A phenylalanine, flanked by two others along a helical stretch, stood out at the site where a nanobody (VHH) was modelled against a GIY-YIG nuclease family protein from Ramlibacter sp. WS9. The target sequence may represent just one domain of that protein.

Target: MASVTPYWLYLLECEGGVYYAGIALDVEQRFFQHVFGLGAKFTRSRPPLRVLAAREYLSKGDALRAELRLKALPRSSKLGFFEVEAKTRLA

Starting nanobody: QVQLQESGGGLVQAGGSLRLSCAVSGIIFSLRYLYWYRQAPGKQRELVAIITPSSRTGYADSAKGRFTISRDNTKNTVYLQMDNLKPEDTAVYYCNAVEGPTRYWGQGTQVTVSS

Co-folded model of the target and the binder:
């Protein structure tokens, strides 16, 4: 039986001041994939500059649901999503 | 102000090694993503290596196994150790630091690899 491995929701700051969101097992490794043009089409045209936030979820399904909610938010609210989601989970 | 100063370039024979250094001031060095880029004549600038604030590293395919990026937070310096150099590595090498949405560049150091 394989152990369940947590998935991470992450937010990148990209060139031009835009954000990119995704999920990954290892956020820094995924960030490197994006930086070297091996990630998404979006990040090939707007290389990421840094990881702004990341949050662990117990399953891929949970991370995917959080990703959908994050992507629906306006840019100004995206970073705050990680603070609110973290407090709710830890409380 | 943010300043980046590369050094350690020069002429080297194929198969040789060089160590590039980049001294950084005007930012909190330990918190920054740091990069080495290079630009060969007639080509676009390309990313060679990156090191995160947590010292995780990433490399372009052309550099893997030959180049090593490292950082010394006590000296505010990022390094690129280049081994088994090839004529194709001939380029101006630039260090780059990111603070917020802004990239800061050094002046570059020339590396020339003769056959």
């Amino acid at each position: 039986m394989a152990s369940v491995t947590p998935y991470w929701l992450y937010l990148l700051e990209c060139e031009g001041g835009v954000y990119y969101a995704g999920i990954a097992l290892d956020v820094e490794q995924r960030f490197f994939q994006h930086v070297f043009g091996l990630g998404a089409k979006f990040t090939r045209s707007r290389p990421p500059l840094r990881v702004l936030a990341a949050r662990e979820y117990l399953s891929k399904g949970d991370a995917l649901r959080a990703e959908l909610r994050l992507k629906a938010l306006p840019r100004s609210s995206k970073l705050g999503f990680f603070e609110v989601e973290a407090k709710t989970r830890l409380a | 102000q943010v300043q980046l100063q590369e050094s350690g370039g020069g002429l080297v024979q194929a198969g040789g090694s060089l160590r590039l250094s980049c001294a950084v001031s005007g930012i909190i060095f330990s918190l920054r993503y740091l990069y080495w880029y290079r630009q060969a004549p007639g080509k676009q600038r390309e990313l060679v290596a990156i090191i995160t604030p947590s010292s995780r590293t990433g490399y372009a395919d052309s550099a893997k196994g030959r180049f090593t990026i490292s950082r010394d937070n006590t000296k505010n310096t990022v390094y690129l150790q280049m081994d088994n150099l090839k004529p194709e590595d001939t380029a101006v090498y630039y260090c780059n630091a990111v603070e917020g949405p802004t990239r800061y560049w050094g002046q570059g150091t020339q590396v020339t690899v003769s056959s």

All structures and all gains or losses in binding came from computation, and none was checked by experiment. Numbering is sequential along each chain and follows no antibody scheme.

That phenylalanine was the target's Phe32, which formed a hydrophobic patch with Phe31, Val35 and Phe36. The target's acidic Asp26 and Glu28 lay on one side, and a strand carrying Leu49, Arg50 and Val51 lay on another, near Glu13 and Glu15. The binder initially covered the patch and its acidic edge with CDR2 and nearby framework, and reached the strand with CDR1 and CDR3. Each trial was compared with the working design, the best one up to that point.

## Trial 1: positions 57 and 58

Once p.Thr57Ser and p.Gly58Ser were introduced in CDR2, the nanobody became a tighter binder in the prediction. Binder position 57 only grazed the target's Phe32, whether threonine or serine. Gly58 had brushed the target's Phe32 and Phe36, whereas Ser58 settled against Phe32. A small side chain may have filled a gap there, although neither swap was tested alone. Both entered the working design.

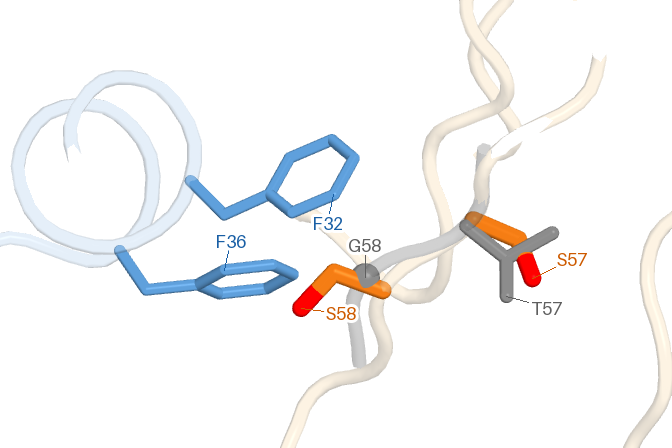
The p.Thr57Ser and p.Gly58Ser swaps beside target Phe32 and Phe36, with old side chains in gray, new ones in orange and target residues in blue. Only one of the repeated predictions is pictured each time, with dashes for its possible hydrogen bonds; the text follows the consensus of the predictions, so the two can differ.

## Trial 2: position 33

Given p.Tyr33Glu in CDR1, the variant was expected to fall short of the working design in binding. The binder's Tyr33 had rested against the target's Phe31 and Arg50 and hydrogen-bonded to the Val51 backbone. Glutamate kept the side-chain contacts but lost that bond, and formed no salt bridge with Arg50.

Elsewhere, the binder's Arg32 came close to the like-charged target Arg50, and binder Ile50 lost target Phe36. A new hydrogen bond from binder Arg103 to the backbone of target Pro48 apparently did not compensate. Tyr33 stayed.

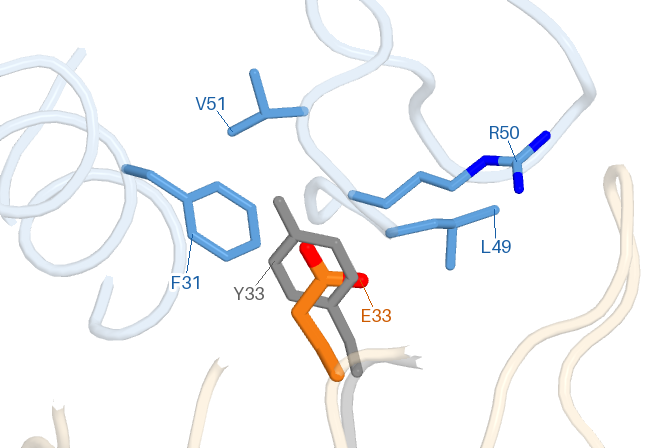
The p.Tyr33Glu swap with target Phe31, Leu49, Arg50 and Val51.

## Trial 3: position 58

The CDR2 swap p.Ser58Trp greatly weakened predicted binding. The binder's serine had fitted against the target's Phe32, but with tryptophan the complex could not be placed reliably, so there were no new contacts to read. The indole may have been too large for the space, however suitable an aromatic partner for phenylalanine might seem. Ser58 was kept.

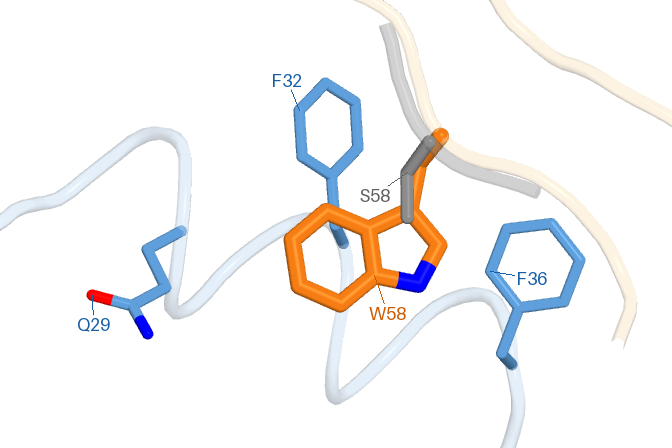
The p.Ser58Trp swap near target Gln29, Phe32 and Phe36.

## Trial 4: positions 54 and 57

Once p.Ser54Asp and p.Ser57Asp were introduced in CDR2, the nanobody was modelled as a far weaker binder. Its Ser54 had hydrogen-bonded to the target's Glu28, and its Ser57 had skimmed Phe32. The variant gave no trustworthy binding arrangement. Repulsion between the added carboxylates and the target's acidic edge was a plausible cause, but the blame could not be assigned to either swap. Both serines remained.

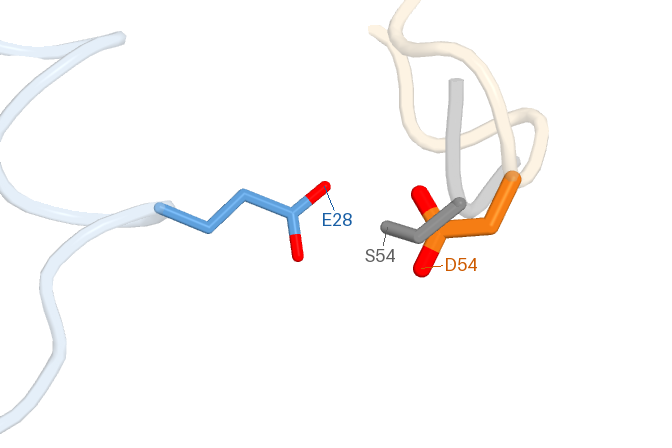
The p.Ser54Asp swap beside target Glu28.

## Trial 5: position 52

Given p.Thr52Leu in CDR2, the variant was expected to surpass the working design in binding. The binder's threonine had hydrogen-bonded to the target's Glu28 and lain against Glu28 and Phe32. Leucine gave up the bond, kept contact with both residues and also reached Phe31. Covering more of the aromatic patch seemed to be worth more than an exposed hydrogen bond, for which water can compete. Leu52 joined the working design.

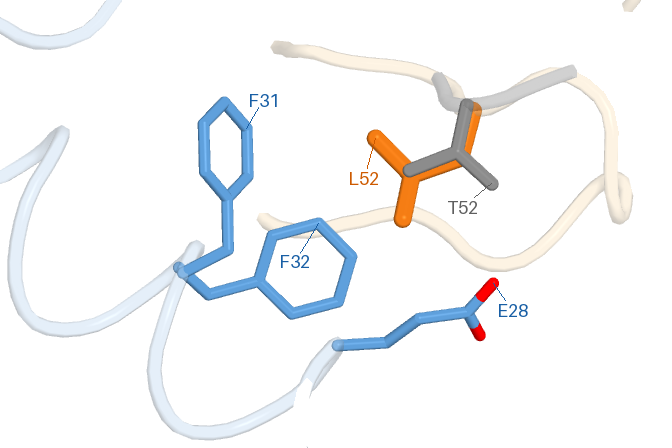
The p.Thr52Leu swap with target Glu28, Phe31 and Phe32.

## Trial 6: positions 59 and 100

Together, p.Tyr59Trp in CDR2 and p.Gly100Phe in CDR3 sharply weakened computed binding. Binder position 59 made only glancing contact with the target's Phe36, before and after. The backbone of binder Gly100 had hydrogen-bonded to the target's Arg50, whereas Phe100 lacked that bond and leaned on Glu13. The altered contacts pointed toward position 100, though this pairing could not separate the two effects. Neither swap was kept.

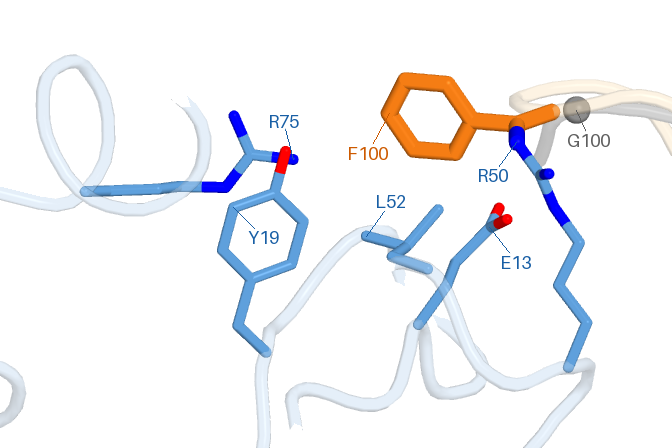
The p.Gly100Phe swap among target Glu13, Tyr19, Arg50, Leu52 and Arg75.

## Trial 7: position 59

Once p.Tyr59Ile was introduced in CDR2, the nanobody was predicted to bind about as tightly as before. Isoleucine, like tyrosine, only brushed the target's Phe36. The neighbouring framework residue, binder Ala60, gained contact with Phe36 without evident benefit. The aromatic ring at position 59 appeared to contribute little, and the working design was left unchanged.

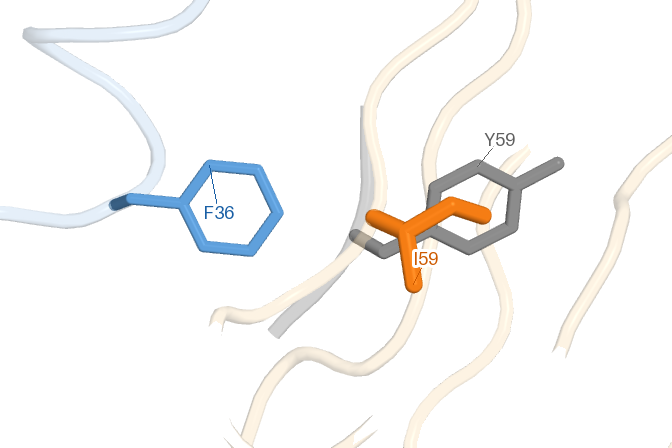
The p.Tyr59Ile swap near target Phe36.

## Trial 8: position 50

Given p.Ile50Met in CDR2, the variant was expected to bind less well than the working design. The binder's Ile50 had sat against the target's Phe31, Phe32 and Phe36. Methionine kept Phe31 and Phe32 but exchanged Phe36 for Val35, while the binder's framework Leu47 lost its own contact with Val35. Both side chains are hydrophobic, so shape probably mattered, with the branched, less flexible isoleucine fitting the patch better. Ile50 was retained.

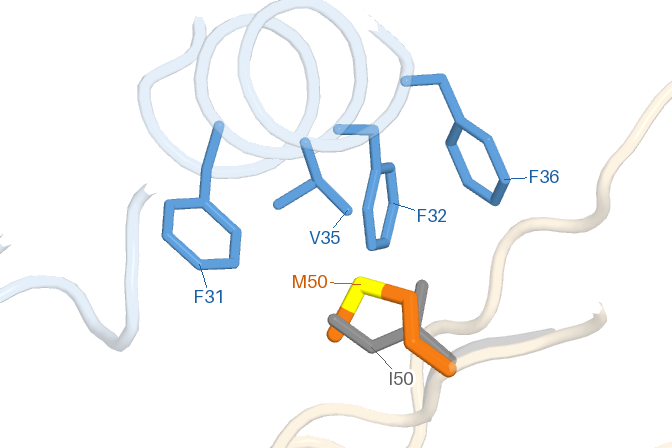
The p.Ile50Met swap against target Phe31, Phe32, Val35 and Phe36.

## Trial 9: position 59

The CDR2 swap p.Tyr59Ser had no appreciable effect on predicted binding. The binder's small, polar serine made the same marginal contact with the target's Phe36 as tyrosine had. Losing the ring at no evident cost suggested that this side chain lay outside the important part of the interface. With nothing gained, Tyr59 stayed.

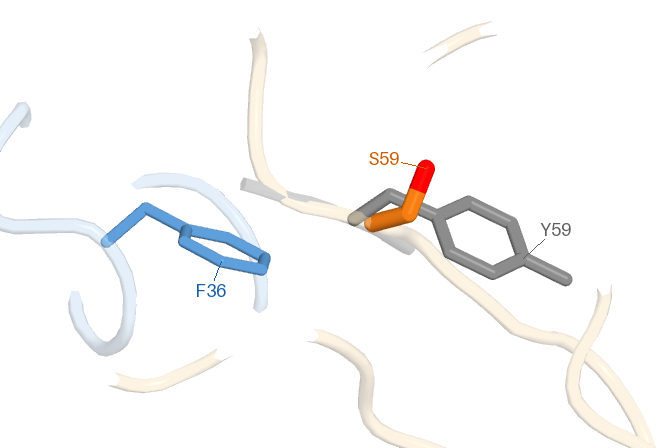
The p.Tyr59Ser swap near target Phe36.

## Trial 10: position 103

Once p.Arg103Ser was introduced in CDR3, the nanobody became a weaker binder in the model. Its Arg103 had formed a salt bridge with Glu15, in a target loop, and lain along the target's Leu49. Serine made no lasting contact. Binder Val98 also lost target Leu49, and binder Leu47 lost target Val35. Arginine's length and charge probably helped hold this side of the interface together, and it was kept.

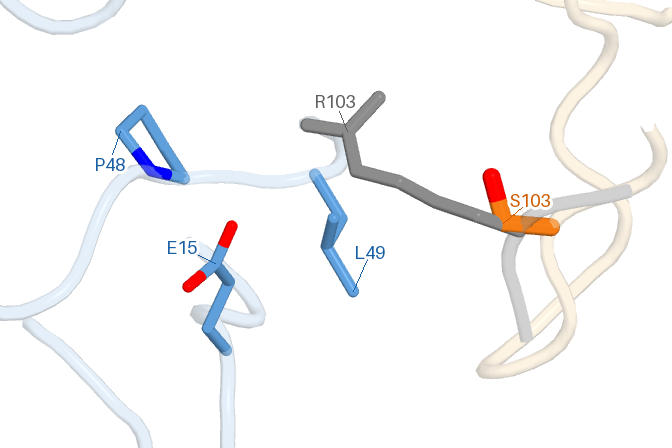
The p.Arg103Ser swap with target Glu15, Pro48 and Leu49.

## Trial 11: position 56

Given p.Arg56Tyr in CDR2, the variant was expected to fall far short of the working design in binding. The binder's Arg56 had formed salt bridges with the target's Asp26 and Glu28 while lying against Glu28 and Phe32. Tyrosine preserved the packing but could not supply the charge. The salt bridges therefore seemed to be a major part of what arginine offered. Arg56 remained.

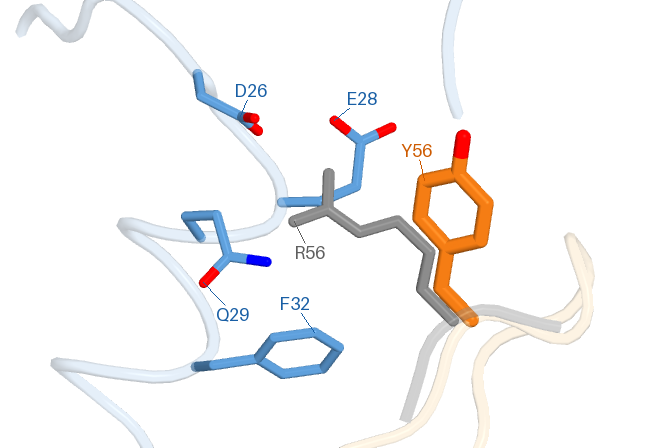
The p.Arg56Tyr swap with target Asp26, Glu28, Gln29 and Phe32.

## Trial 12: position 100

The CDR3 swap p.Gly100Trp greatly weakened modelled binding. The binder's tryptophan rested on the target's Glu13 and hydrogen-bonded to it, but glycine's backbone bond to target Arg50 disappeared, as did the contact between binder Leu47 and target Val35. Glycine allows backbone shapes and close approaches that other residues resist, and the loop may have needed that freedom to reach Arg50. The swap was dropped.

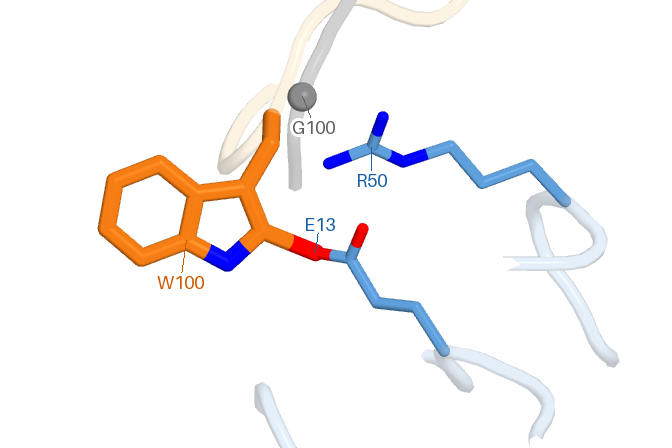
The p.Gly100Trp swap beside target Glu13 and Arg50.

## Trial 13: position 56

Once p.Arg56Thr was introduced in CDR2, the nanobody was predicted to be a weaker binder. Its threonine hydrogen-bonded to the target's Glu28 and touched Phe32, and binder Ala60 gained contact with target Phe36. Arginine's salt bridges to Asp26 and Glu28 were again gone. The new hydrogen bond may explain why the loss was smaller than with tyrosine, but neither neutral residue matched Arg56, which stayed.

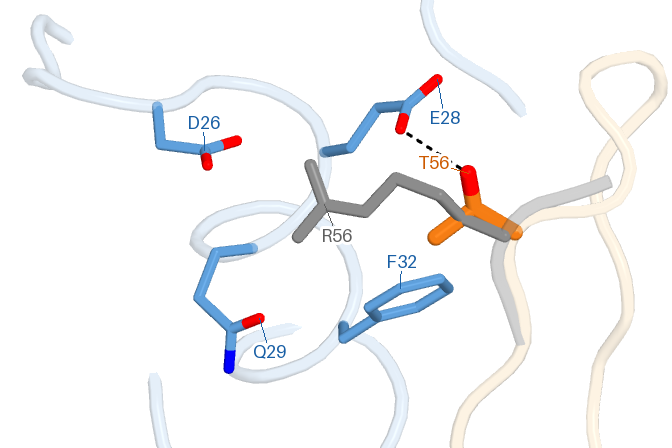
The p.Arg56Thr swap with target Asp26, Glu28, Gln29 and Phe32.

## Trial 14: position 59

Given p.Tyr59Met in CDR2, the variant was expected to roughly equal the working design in binding. The binder's methionine skimmed the target's Phe36 just as tyrosine had. Along with the isoleucine and serine results, this suggested a peripheral position with little preference for size or polarity. Tyr59 was left in place.

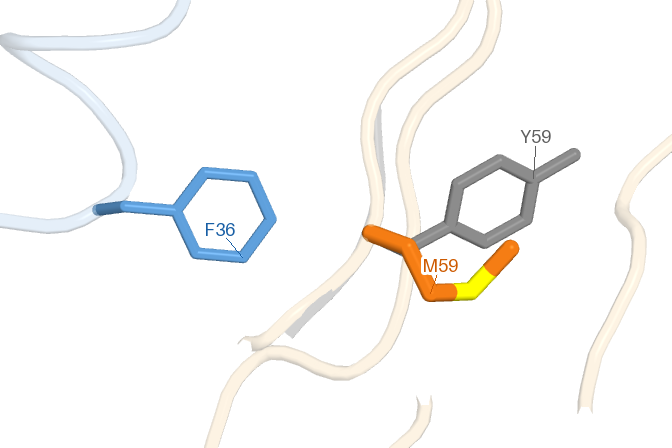
The p.Tyr59Met swap near target Phe36.

## Trial 15: position 100

The CDR3 swap p.Gly100Glu weakened predicted binding. The binder's glutamate lay against the target's Glu13 and Arg50 and formed a salt bridge with Arg50. However, it placed a negative charge beside the acidic Glu13, and glycine's backbone hydrogen bond to Arg50 was lost. The salt bridge may have softened the loss relative to tryptophan, but Gly100 still fared better and was kept.

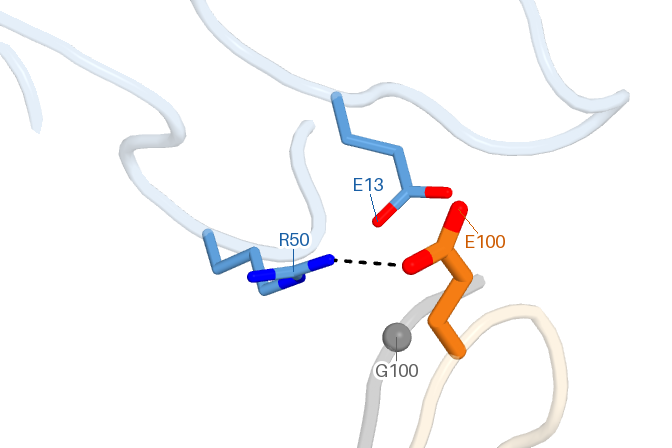
The p.Gly100Glu swap beside target Glu13 and Arg50.

## Trial 16: position 100

Once p.Gly100Tyr was introduced in CDR3, the nanobody became a far weaker binder in the prediction. Its tyrosine leaned on the target's Glu13 and hydrogen-bonded to Arg75, while binder Leu47 lost target Val35. Like every other replacement tried here, it forfeited the backbone bond to target Arg50. That shared loss suggested that the loop's backbone geometry mattered more than new side-chain contacts. Gly100 remained.

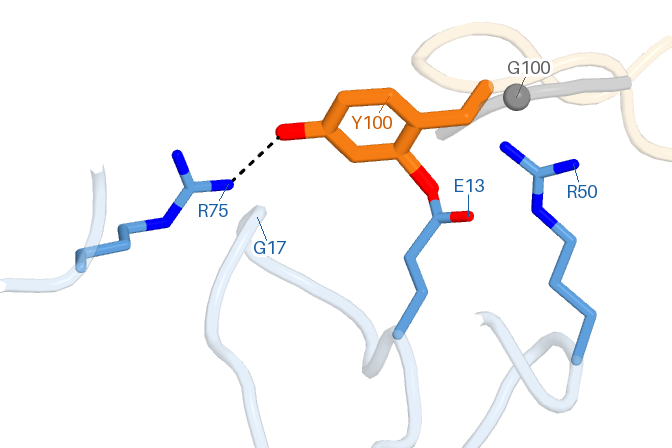
The p.Gly100Tyr swap among target Glu13, Gly17, Arg50 and Arg75.

## Trial 17: position 32

Given p.Arg32Ser in CDR1, the variant was expected to surpass the working design in binding. Neither residue at this binder position made a persistent contact with the target, and the binder's Tyr35 lost its hydrogen bond to the backbone of target Leu49, so the contacts did not explain the gain. Removing a positive charge from the vicinity of target Arg50, which binder Arg32 had approached in trial 2, was one possible reason. Ser32 entered the working design.

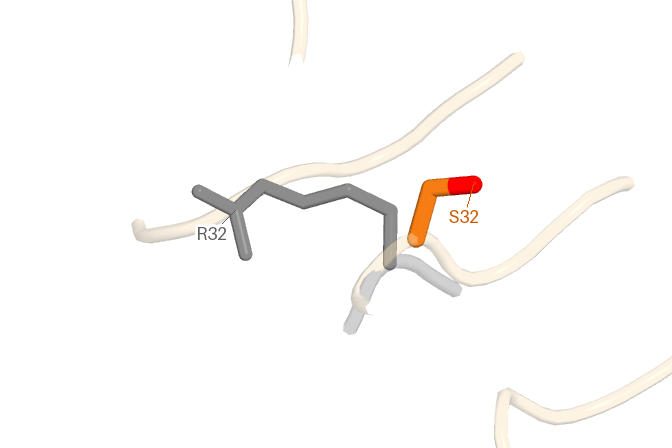
The p.Arg32Ser swap, with no target residue close enough to be drawn.

## Trial 18: position 33

The CDR1 swap p.Tyr33Val weakened computed binding. The binder's valine only grazed the target's Leu49, giving up tyrosine's contacts with Phe31 and Arg50 and its hydrogen bond to the Val51 backbone. Glutamate had also lost that bond, so the position seemed to need both the reach of the ring and the hydroxyl at its tip. Tyr33 was retained.

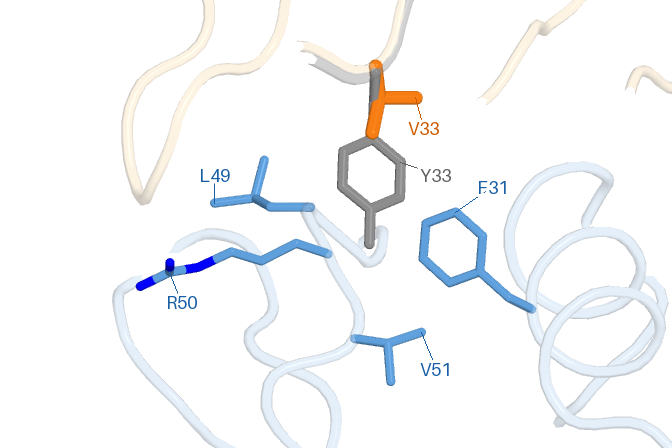
The p.Tyr33Val swap with target Phe31, Leu49, Arg50 and Val51.

## The resulting design

The best design overall came from trial 17 and carried p.Arg32Ser, p.Thr52Leu, p.Thr57Ser and p.Gly58Ser. It was predicted to bind far better than the starting nanobody, and its interface was modelled with confidence.

Final nanobody: QVQLQESGGGLVQAGGSLRLSCAVSGIIFSLSYLYWYRQAPGKQRELVAIILPSSRSSYADSAKGRFTISRDNTKNTVYLQMDNLKPEDTAVYYCNAVEGPTRYWGQGTQVTVSS

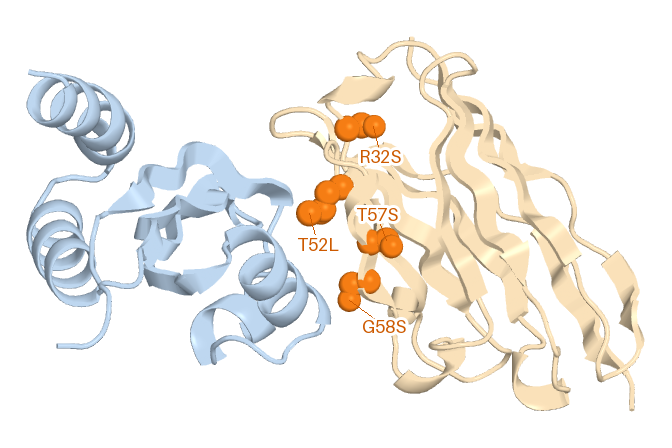
The whole final complex, with the target in pale blue, the binder in pale orange and the side chains that differ from the start as orange spheres.

## What this target wants

The predictions favored close hydrophobic cover of the target's Phe31, Phe32, Val35 and Phe36, supplied by binder Leu47, Ile50 and Leu52. Isoleucine did better than methionine at position 50, and leucine better than threonine at 52. Beside them, binder position 58 accommodated a small serine but not tryptophan. At the target's Asp26 and Glu28, the models preferred the positive charge of binder Arg56, accompanied by a hydrogen bond from Ser54.

Along the target's strand, they favored binder Tyr33 for its ring and its bond to the Val51 backbone, and Gly100 for its backbone bond to Arg50. Binder Val98 covered target Leu49, and the long, basic Arg103 reached target Glu15. Away from direct contact, serine was preferred to arginine at binder position 32 for uncertain reasons, while position 59 tolerated isoleucine, serine or methionine.

The changes to avoid, on these predictions, were removing the binder's charge at 56 or 103, replacing Tyr33, adding aspartates at 54 and 57 together, and putting a large ring at 58. Every replacement tried for Gly100 was also disfavored, the aromatic ones most of all.